The target was a restriction endonuclease from Microbacteriaceae.

Target sequence: MPTTPSELVHVITRTPLRYATEAQLQEQLAAALTASGNDVTREVVLSDGSSRIDLMVGRIGLEVKVKGSLPDVRRQLSRYARTGDLDALILVTTRSAHHTIPATLAGIPLHLCSLVGVRL

Starting nanobody, numbered sequentially along the chain: QVQLVESGGGLAKPGGSLRLSCVATGTIGRIDLMGWYRQAPGKDRELVAEIDSDRIIDYADSVKGRFTISRDDAKNAVYLQMSDLKSEDTAVYYCNINVVYEGSGSDRVSEYWGQGTRVTVSS

Computed backbone of the complex, before any changes:
Amino acid sequence: MPTTPSELVHVITRTPLRYATEAQLQEQLAAALTASGNDVTREVVLSDGSSRIDLMVGRIGLEVKVKGSLPDVRRQLSRYARTGDLDALILVTTRSAHHTIPATLAGIPLHLCSLVGVRL
Amino acid sequence: QVQLVESGGGLAKPGGSLRLSCVATGTIGRIDLMGWYRQAPGKDRELVAEIDSDRIIDYADSVKGRFTISRDDAKNAVYLQMSDLKSEDTAVYYCNINVVYEGSGSDRVSEYWGQGTRVTVSS
Repeated sequence: MPTTPSELVHVITRTPLRYATEAQLQEQLAAALTASGNDVTREVVLSDGSSRIDLMVGRIGLEVKVKGSLPDVRRQLSRYARTGDLDALILVTTRSAHHTIPATLAGIPLHLCSLVGVRL
Repeated sequence: QVQLVESGGGLAKPGGSLRLSCVATGTIGRIDLMGWYRQAPGKDRELVAEIDSDRIIDYADSVKGRFTISRDDAKNAVYLQMSDLKSEDTAVYYCNINVVYEGSGSDRVSEYWGQGTRVTVSS
């Protein structure tokens, strides 16, 4: 059965995580989502042939950010949204600077999953 | 408790230079990301520069070639060398760090901000 973006965020926020590098965080997230019963694909090249998203569950894309400016992150995720490959985006971030990202990018809902502070 | 002590702000003329410093004290976790943000009156706070523990650096386009960020892990310090200053650089500059605390079951990320140091560039 397809799962919702909110259910994926819930899994992430309940999961103990080891956080040394962005790559380790991505691996931990993939493992957590798989353990909860999802079919997770990593490092997926999107239909534009040049965009790569960190994780996918069905048509839900997840991108992990531990740095970078909000405008750059917004531009990148908007590019992903315009591919038509995704029904929703989840931004998993360790940066409060990303918290003001719009909840819709190029017509695709975006769900914020913040790892700052009490969420871990 | 982590405390961020910023210094080096002040008044400069166009074309001048300033060096900002930020020293973190009381840190017990691993400092992963260090950086500088700025906020001009009436504007949103924006990233100026940041440097991670692998020394990968990101700069705002408006400061590339003029500002240089560096870090000294022995002192838990981050620096911003500002050169060729312009009136558009006038803002309060804030130090920002992310610290990772290892837990028994889960790591925790904490974010800390400095109180800000004012930079004014005027003729």

All structures and binding effects described here were computed, and none was measured.

The first candidate, Val109Asp in CDR3, was predicted to bind far worse than the starting design. Val109 had rested against the target's Tyr19 and Thr94 while its backbone hydrogen-bonded to that of Gly117. The aspartate variant could not be placed reliably on the target, so its contacts were unknown, but a charge was probably a poor substitute for a small nonpolar group here. The starting design remained the running best.

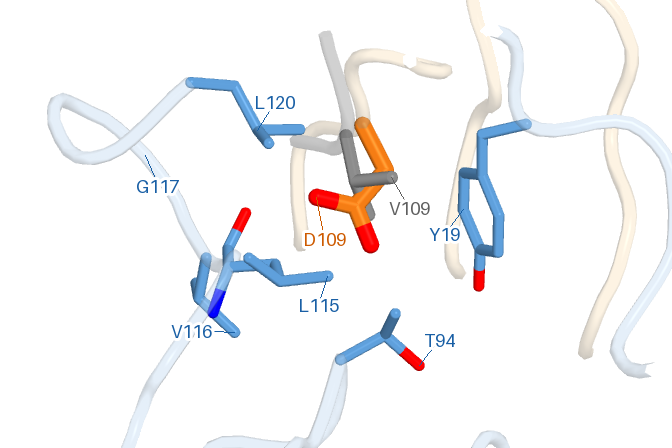
Val109Asp laid onto the earlier design's pose near the target's Tyr19, Thr94 and Gly117, with the old side chain gray, the new one orange and target residues blue. Here and below, any dashes link polar atoms that lie close in one sampled model; the description keeps to bonds found in a majority of the models.

With Asp107Ser, also in CDR3, computed binding went up. Asp107 had formed a salt bridge with the target's Arg18 and hydrogen bonds to the backbone of Leu17 and Tyr19. Serine gave up the salt bridge but kept those hydrogen bonds, still lay against Arg18 and added packing with Tyr19. Elsewhere, the binder's Asn98 gained a hydrogen bond to the target's Arg95, while the binder's Glu50 lost its salt bridge there. A close fit along the target strand apparently mattered more than charge at position 107. This candidate became the running best.

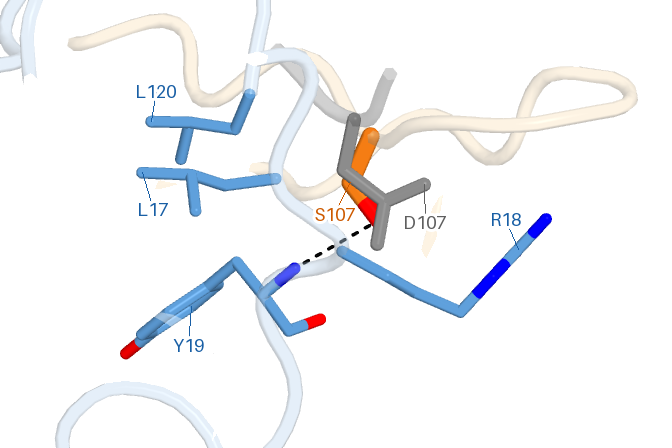
Asp107Ser beside the target's Leu17, Arg18 and Tyr19.

Changing the same position again, Ser107Pro made predicted binding much weaker. Proline retained only the contact with the target's Arg18, losing the hydrogen bonds to Leu17 and Tyr19. Its ring removes the backbone NH and restricts the chain's shape, which likely prevented the pairing that both aspartate and serine had allowed. Serine was kept.

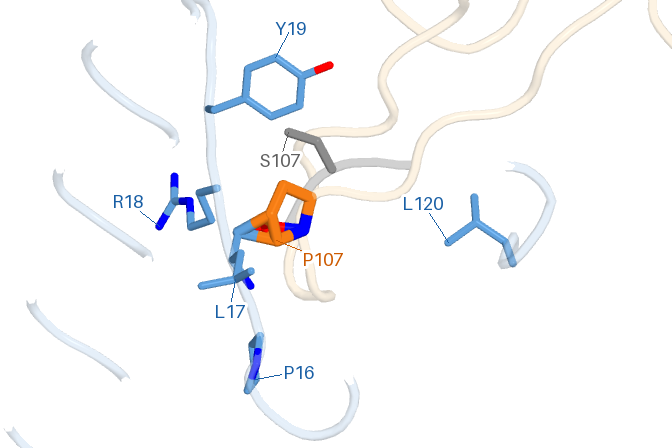
Ser107Pro with the target's Leu17, Arg18 and Tyr19.

Next door, Ser106Lys was predicted to be strongly deleterious and was dropped. Lysine touched the target's Pro16 and Leu120 as serine had, but lacked serine's hydrogen bond to the Leu120 backbone. The binder's Asp32 and Val100 also lost contact with the target's Tyr19. A long, positive side chain may have unsettled the loop in a region that already held the target's Arg18 and Arg119.

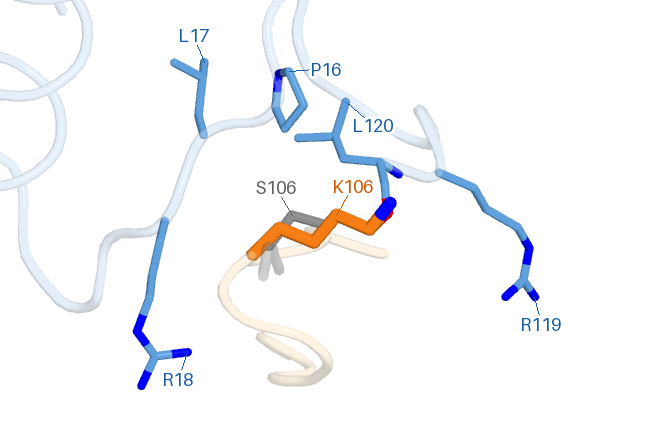
Ser106Lys among the target's Pro16, Arg18, Arg119 and Leu120.

In CDR1, Leu33Arg sent computed binding sharply down. Leucine had lain against the target's Lys67 and Arg95, whose long hydrocarbon stems can offer a nonpolar surface despite their charged tips. No dependable complex emerged for the variant. Adding a larger, positive residue between these positive side chains plausibly caused both crowding and repulsion, and leucine stayed.

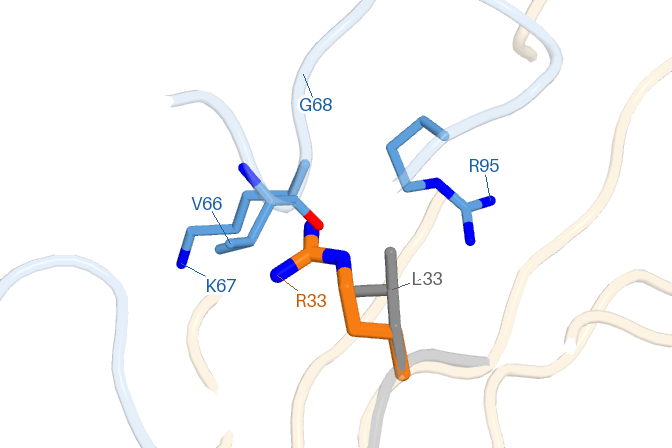
Leu33Arg laid onto the earlier design's pose, near the target's Lys67 and Arg95.

Asn96Glu, at the base of CDR3, was predicted to bind worse. It converted a hydrogen bond with the target's Arg95 into a salt bridge, and some new contacts appeared at Lys67 and Tyr19. However, the binder's Tyr37 came away from the target's Ala97, and the binder's Val109 from Tyr19. The longer side chain may have reached its partner only by shifting the interface. It was not carried forward.

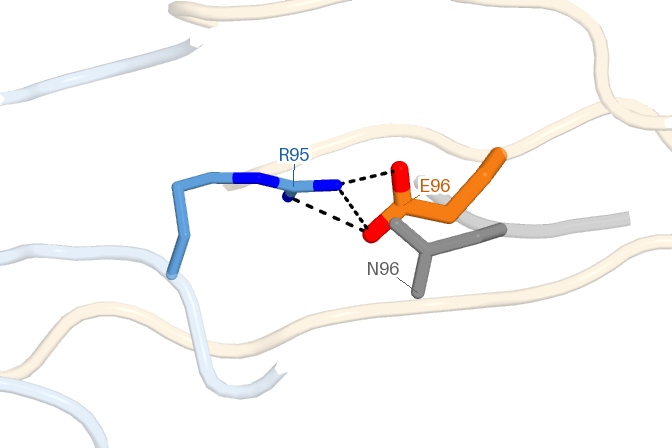
Asn96Glu next to the target's Arg95.

Predicted binding was also weaker for Leu33Tyr/Gly105Asp, which changed CDR1 and CDR3 together. Tyrosine contacted the target's Val66 and Lys67 but lost leucine's packing with Arg95. The binder's Asn98 and Glu111 lost their bonds to that arginine too, although Glu50 regained its salt bridge. Position 105 only grazed the target's Pro16 and Arg18 before and after. The contacts pointed toward the tyrosine, but the effects could not be separated, and neither substitution was kept.

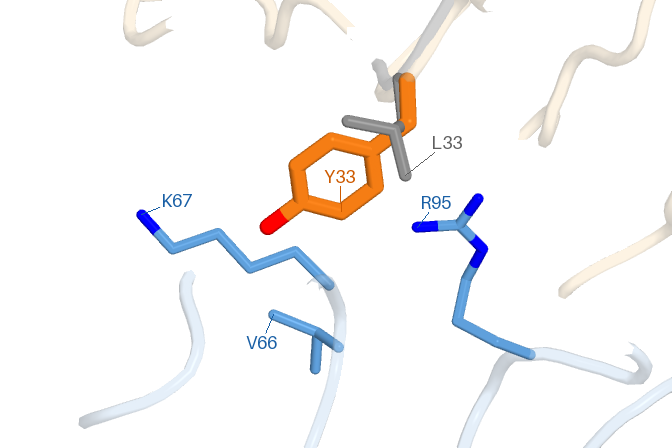
Leu33Tyr with the target's Val66, Lys67 and Arg95.

Ile56Val in CDR2 was predicted to be neutral. Both side chains merely brushed the target's Lys67, so removing a methyl group at this edge of the interface had little to disturb. The running best still carried Asp107Ser alone.

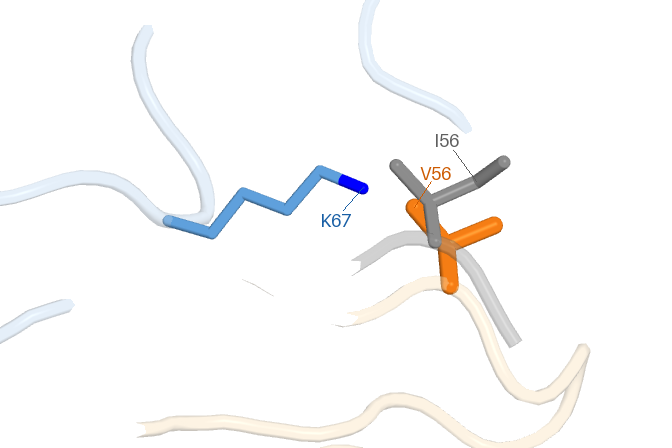
Ile56Val near the target's Lys67.

The CDR3 candidate Asn98Glu was predicted to bind much worse and was discarded. Asn98 had hydrogen-bonded to the target's Arg95, so an acid might have seemed a natural partner, yet the variant had no trustworthy binding position. Glutamate is longer than asparagine and cannot donate a side-chain hydrogen bond. Either difference could have mattered at a position that had also bonded to the backbone of the target's Thr94 in the starting design.

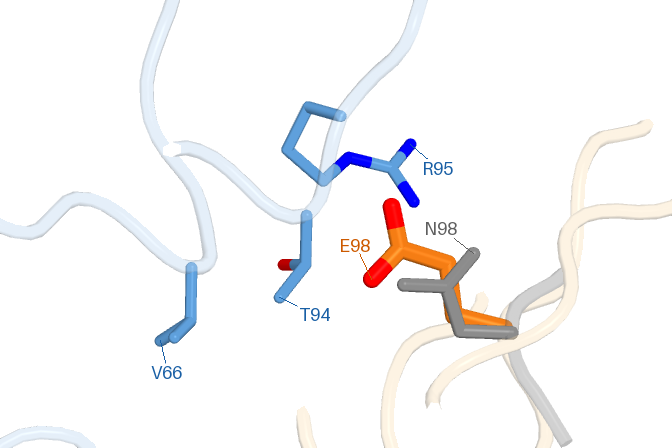
Asn98Glu laid onto the earlier design's pose, beside the target's Thr94 and Arg95.

Computed binding fell steeply with Glu50Asp in CDR2. Glu50 had reached the backbone of the target's Gly68 to form a hydrogen bond, whereas the variant's placement was too uncertain to interpret. Since aspartate has the same charge and is one carbon shorter, lost reach was the likeliest explanation. Glutamate was retained.

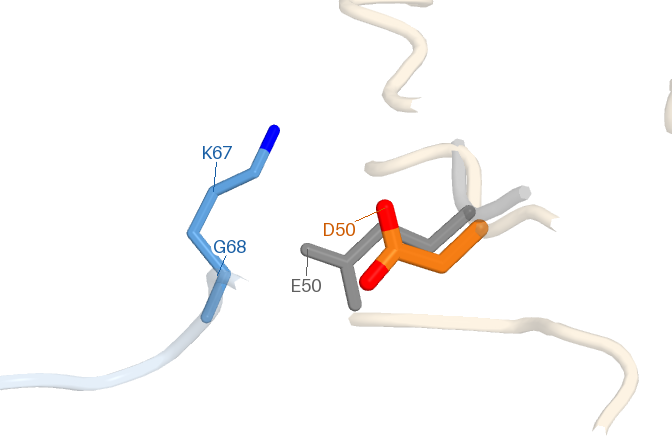
Glu50Asp with the target's Lys67 and Gly68.

Val109His was predicted to be deleterious. Histidine kept valine's packing with the target's Tyr19, added a hydrogen bond to it and touched Thr94. Its neighbors paid for this: the binder's Asp32 and Val100 lost Tyr19, and Asn98 lost its hydrogen bond to the target's Arg95, though Glu50 gained a salt bridge there. Together with the aspartate result, this suggested that position 109 suited a compact nonpolar residue, and valine remained.

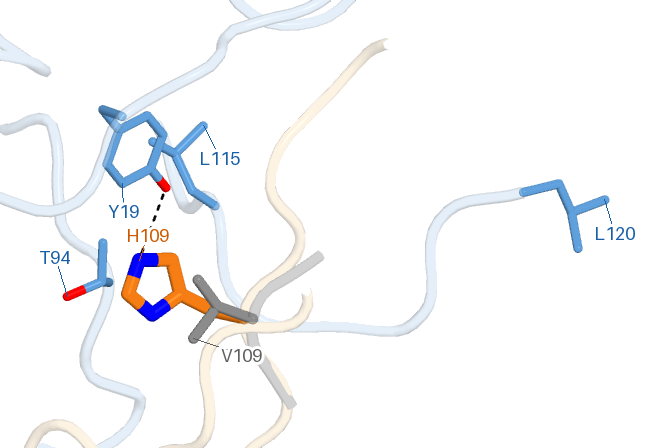
Val109His beside the target's Tyr19, Thr94 and Leu115.

Glu111Asp, near the end of CDR3, was predicted to be beneficial. Glutamate had made a salt bridge with the target's Arg95 and a hydrogen bond with Ser96, in a helix. Aspartate kept both, while also packing against Ser96 and bonding to its backbone. The binder's Arg30 gained contact with the target's Ala20, and Asn98 now packed against Arg95, although the binder's Asp32, Tyr37 and Asn98 lost hydrogen bonds. The shorter acid seemingly fitted more snugly against the helix. The running best now carried Asp107Ser/Glu111Asp.

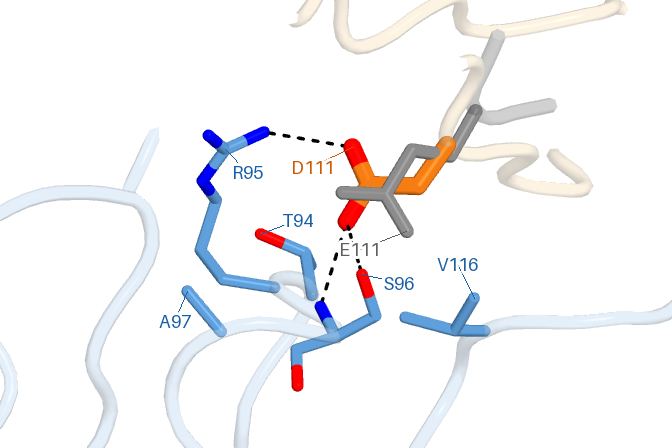
Glu111Asp with the target's Arg95, Ser96 and Ala97.

For Asp52Tyr/Arg108Trp, in CDR2 and CDR3, predicted binding was far weaker. Asp52 had formed a salt bridge with the target's Lys67, and Arg108 had leaned on the target's Leu120. The variant yielded no credible complex. Tyrosine could not supply the salt bridge and tryptophan changed the shape and charge at 108, but the loss could not be assigned to either alone. Both were set aside.

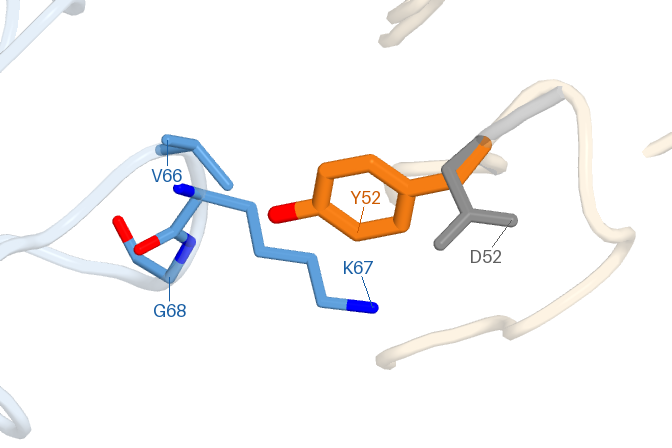
Asp52Tyr laid onto the earlier design's pose, near the target's Val66, Lys67 and Gly68.

Asn96Asp left computed binding about the same. As with glutamate earlier, the hydrogen bond to the target's Arg95 became a salt bridge, while this time the binder's Arg30 lost its contacts with the target's Ala20. Aspartate matches asparagine in length, which may explain why it was tolerated where glutamate was not. The charge brought no clear benefit, and the running best was unchanged.

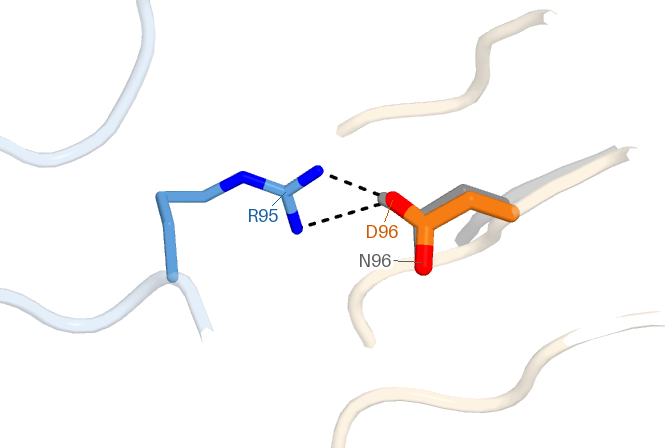
Asn96Asp next to the target's Arg95.

The candidate with Leu33Phe was predicted to bind worse and was not kept. The ring preserved contact with the target's Lys67 and Arg95 and extended to Val66. However, the binder lost its Asp52 salt bridge to Lys67 and the hydrogen bonds from Glu50 to Gly68 and from Arg30 to Ala20. Extra bulk probably displaced these polar partners, a reading consistent with the earlier tyrosine candidate.

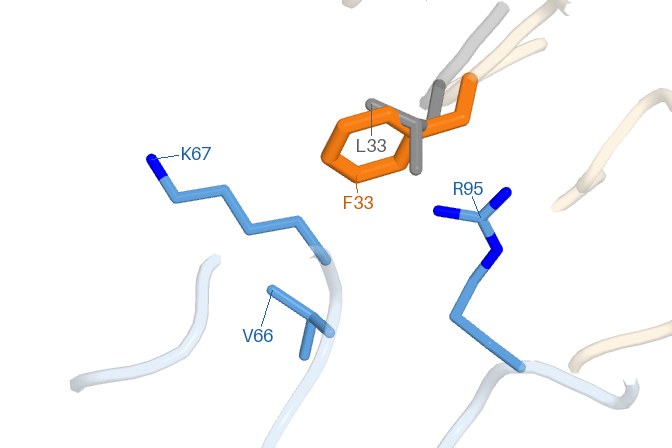
Leu33Phe among the target's Val66, Lys67 and Arg95.

With Arg108His, computed binding dropped greatly. Arginine's only clear contact had been with the target's Leu120, and the histidine variant could not be positioned with confidence. That modest contact did not explain so large an effect, although arginine might also have supported the shape of CDR3. It stayed in place.

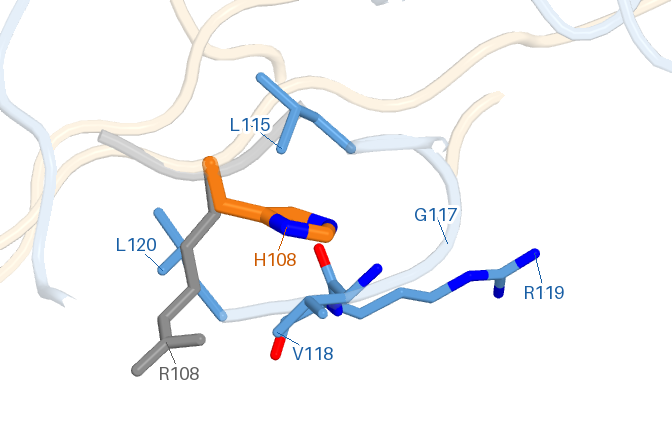
Arg108His laid onto the earlier design's pose, near the target's Gly117, Arg119 and Leu120.

Leu33Arg was then tried on the running best that included Asp111, and it was again predicted to bind far worse. Leucine had still been nestled against the target's Lys67 and Arg95, and once more the variant's position was unreliable. The repeat supported the inference that this site disfavored a large positive residue. Leucine was retained.

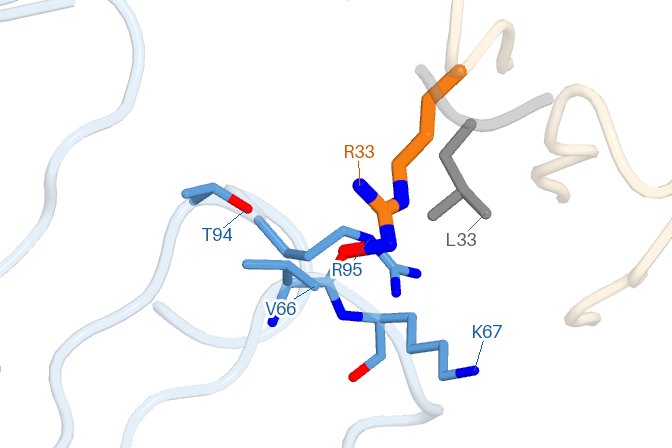
Leu33Arg with the target's Val66, Lys67 and Arg95.

Asn96Asp/Val100Trp, both in CDR3, gave stronger predicted binding and became the running best. Asp96 again formed a salt bridge with the target's Arg95. Where Val100 had only skimmed the target's Tyr19, tryptophan spread across Tyr19, Ala20, Thr21, Val66 and Thr94. The binder also gained hydrogen bonds from Tyr37 to Arg95 and from Ser106 to the Leu17 backbone, and Glu102 replaced Arg30 in packing against Ala20. Because Asn96Asp alone had been neutral on the same background, the gain probably came mainly from tryptophan covering a surface that valine had left open.

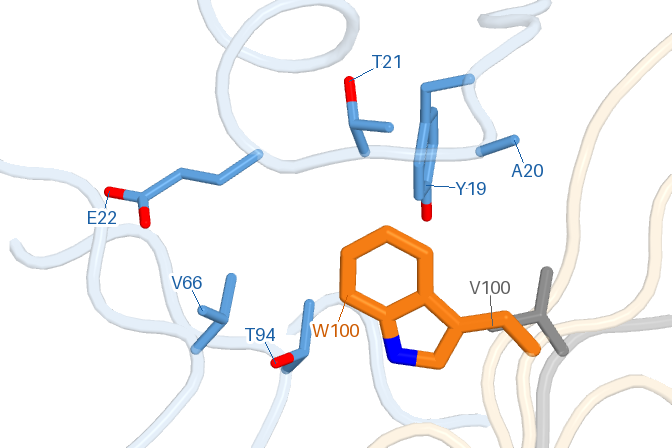
Val100Trp with the target's Tyr19, Ala20, Thr21, Val66 and Thr94.

The best design overall carried Asn96Asp/Val100Trp/Asp107Ser/Glu111Asp. It was predicted to bind far better than the start, and its interface was modelled with confidence.

Final sequence: QVQLVESGGGLAKPGGSLRLSCVATGTIGRIDLMGWYRQAPGKDRELVAEIDSDRIIDYADSVKGRFTISRDDAKNAVYLQMSDLKSEDTAVYYCDINVWYEGSGSSRVSDYWGQGTRVTVSS

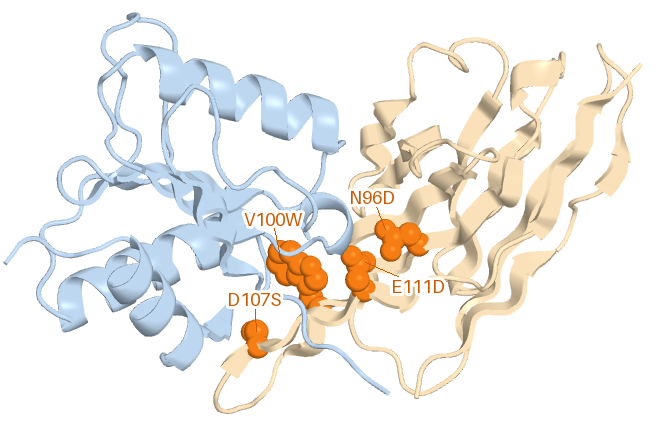
The whole final complex, with the target pale blue, the binder pale orange and the side chains that differ from the start as orange spheres.

The predictions favored a binder that engaged three parts of this target. Around the target's Pro16 to Thr21, they favored serines at binder positions 106 and 107, with the backbone at 107 free to pair with the strand, a compact valine at 109 and a broad aromatic side chain at 100. At the target's Arg95 and Ser96, they favored short polar residues: aspartate at binder position 111, asparagine at 98 and either of these at 96. At the target's Lys67 and Gly68, they favored leucine at binder position 33 and the reach of glutamate at 50, alongside the Asp52 salt bridge. Arg108 was worth preserving for unclear reasons, while position 56 tolerated a small trim.

The predictions argued against proline at 107, lysine at 106, positive charge or aromatic bulk at 33, aspartate or histidine at 109, and glutamate at 96 or 98. Even against this positively charged surface, they favored an acid only where its length fitted, and added bulk only where there appeared to be room for it.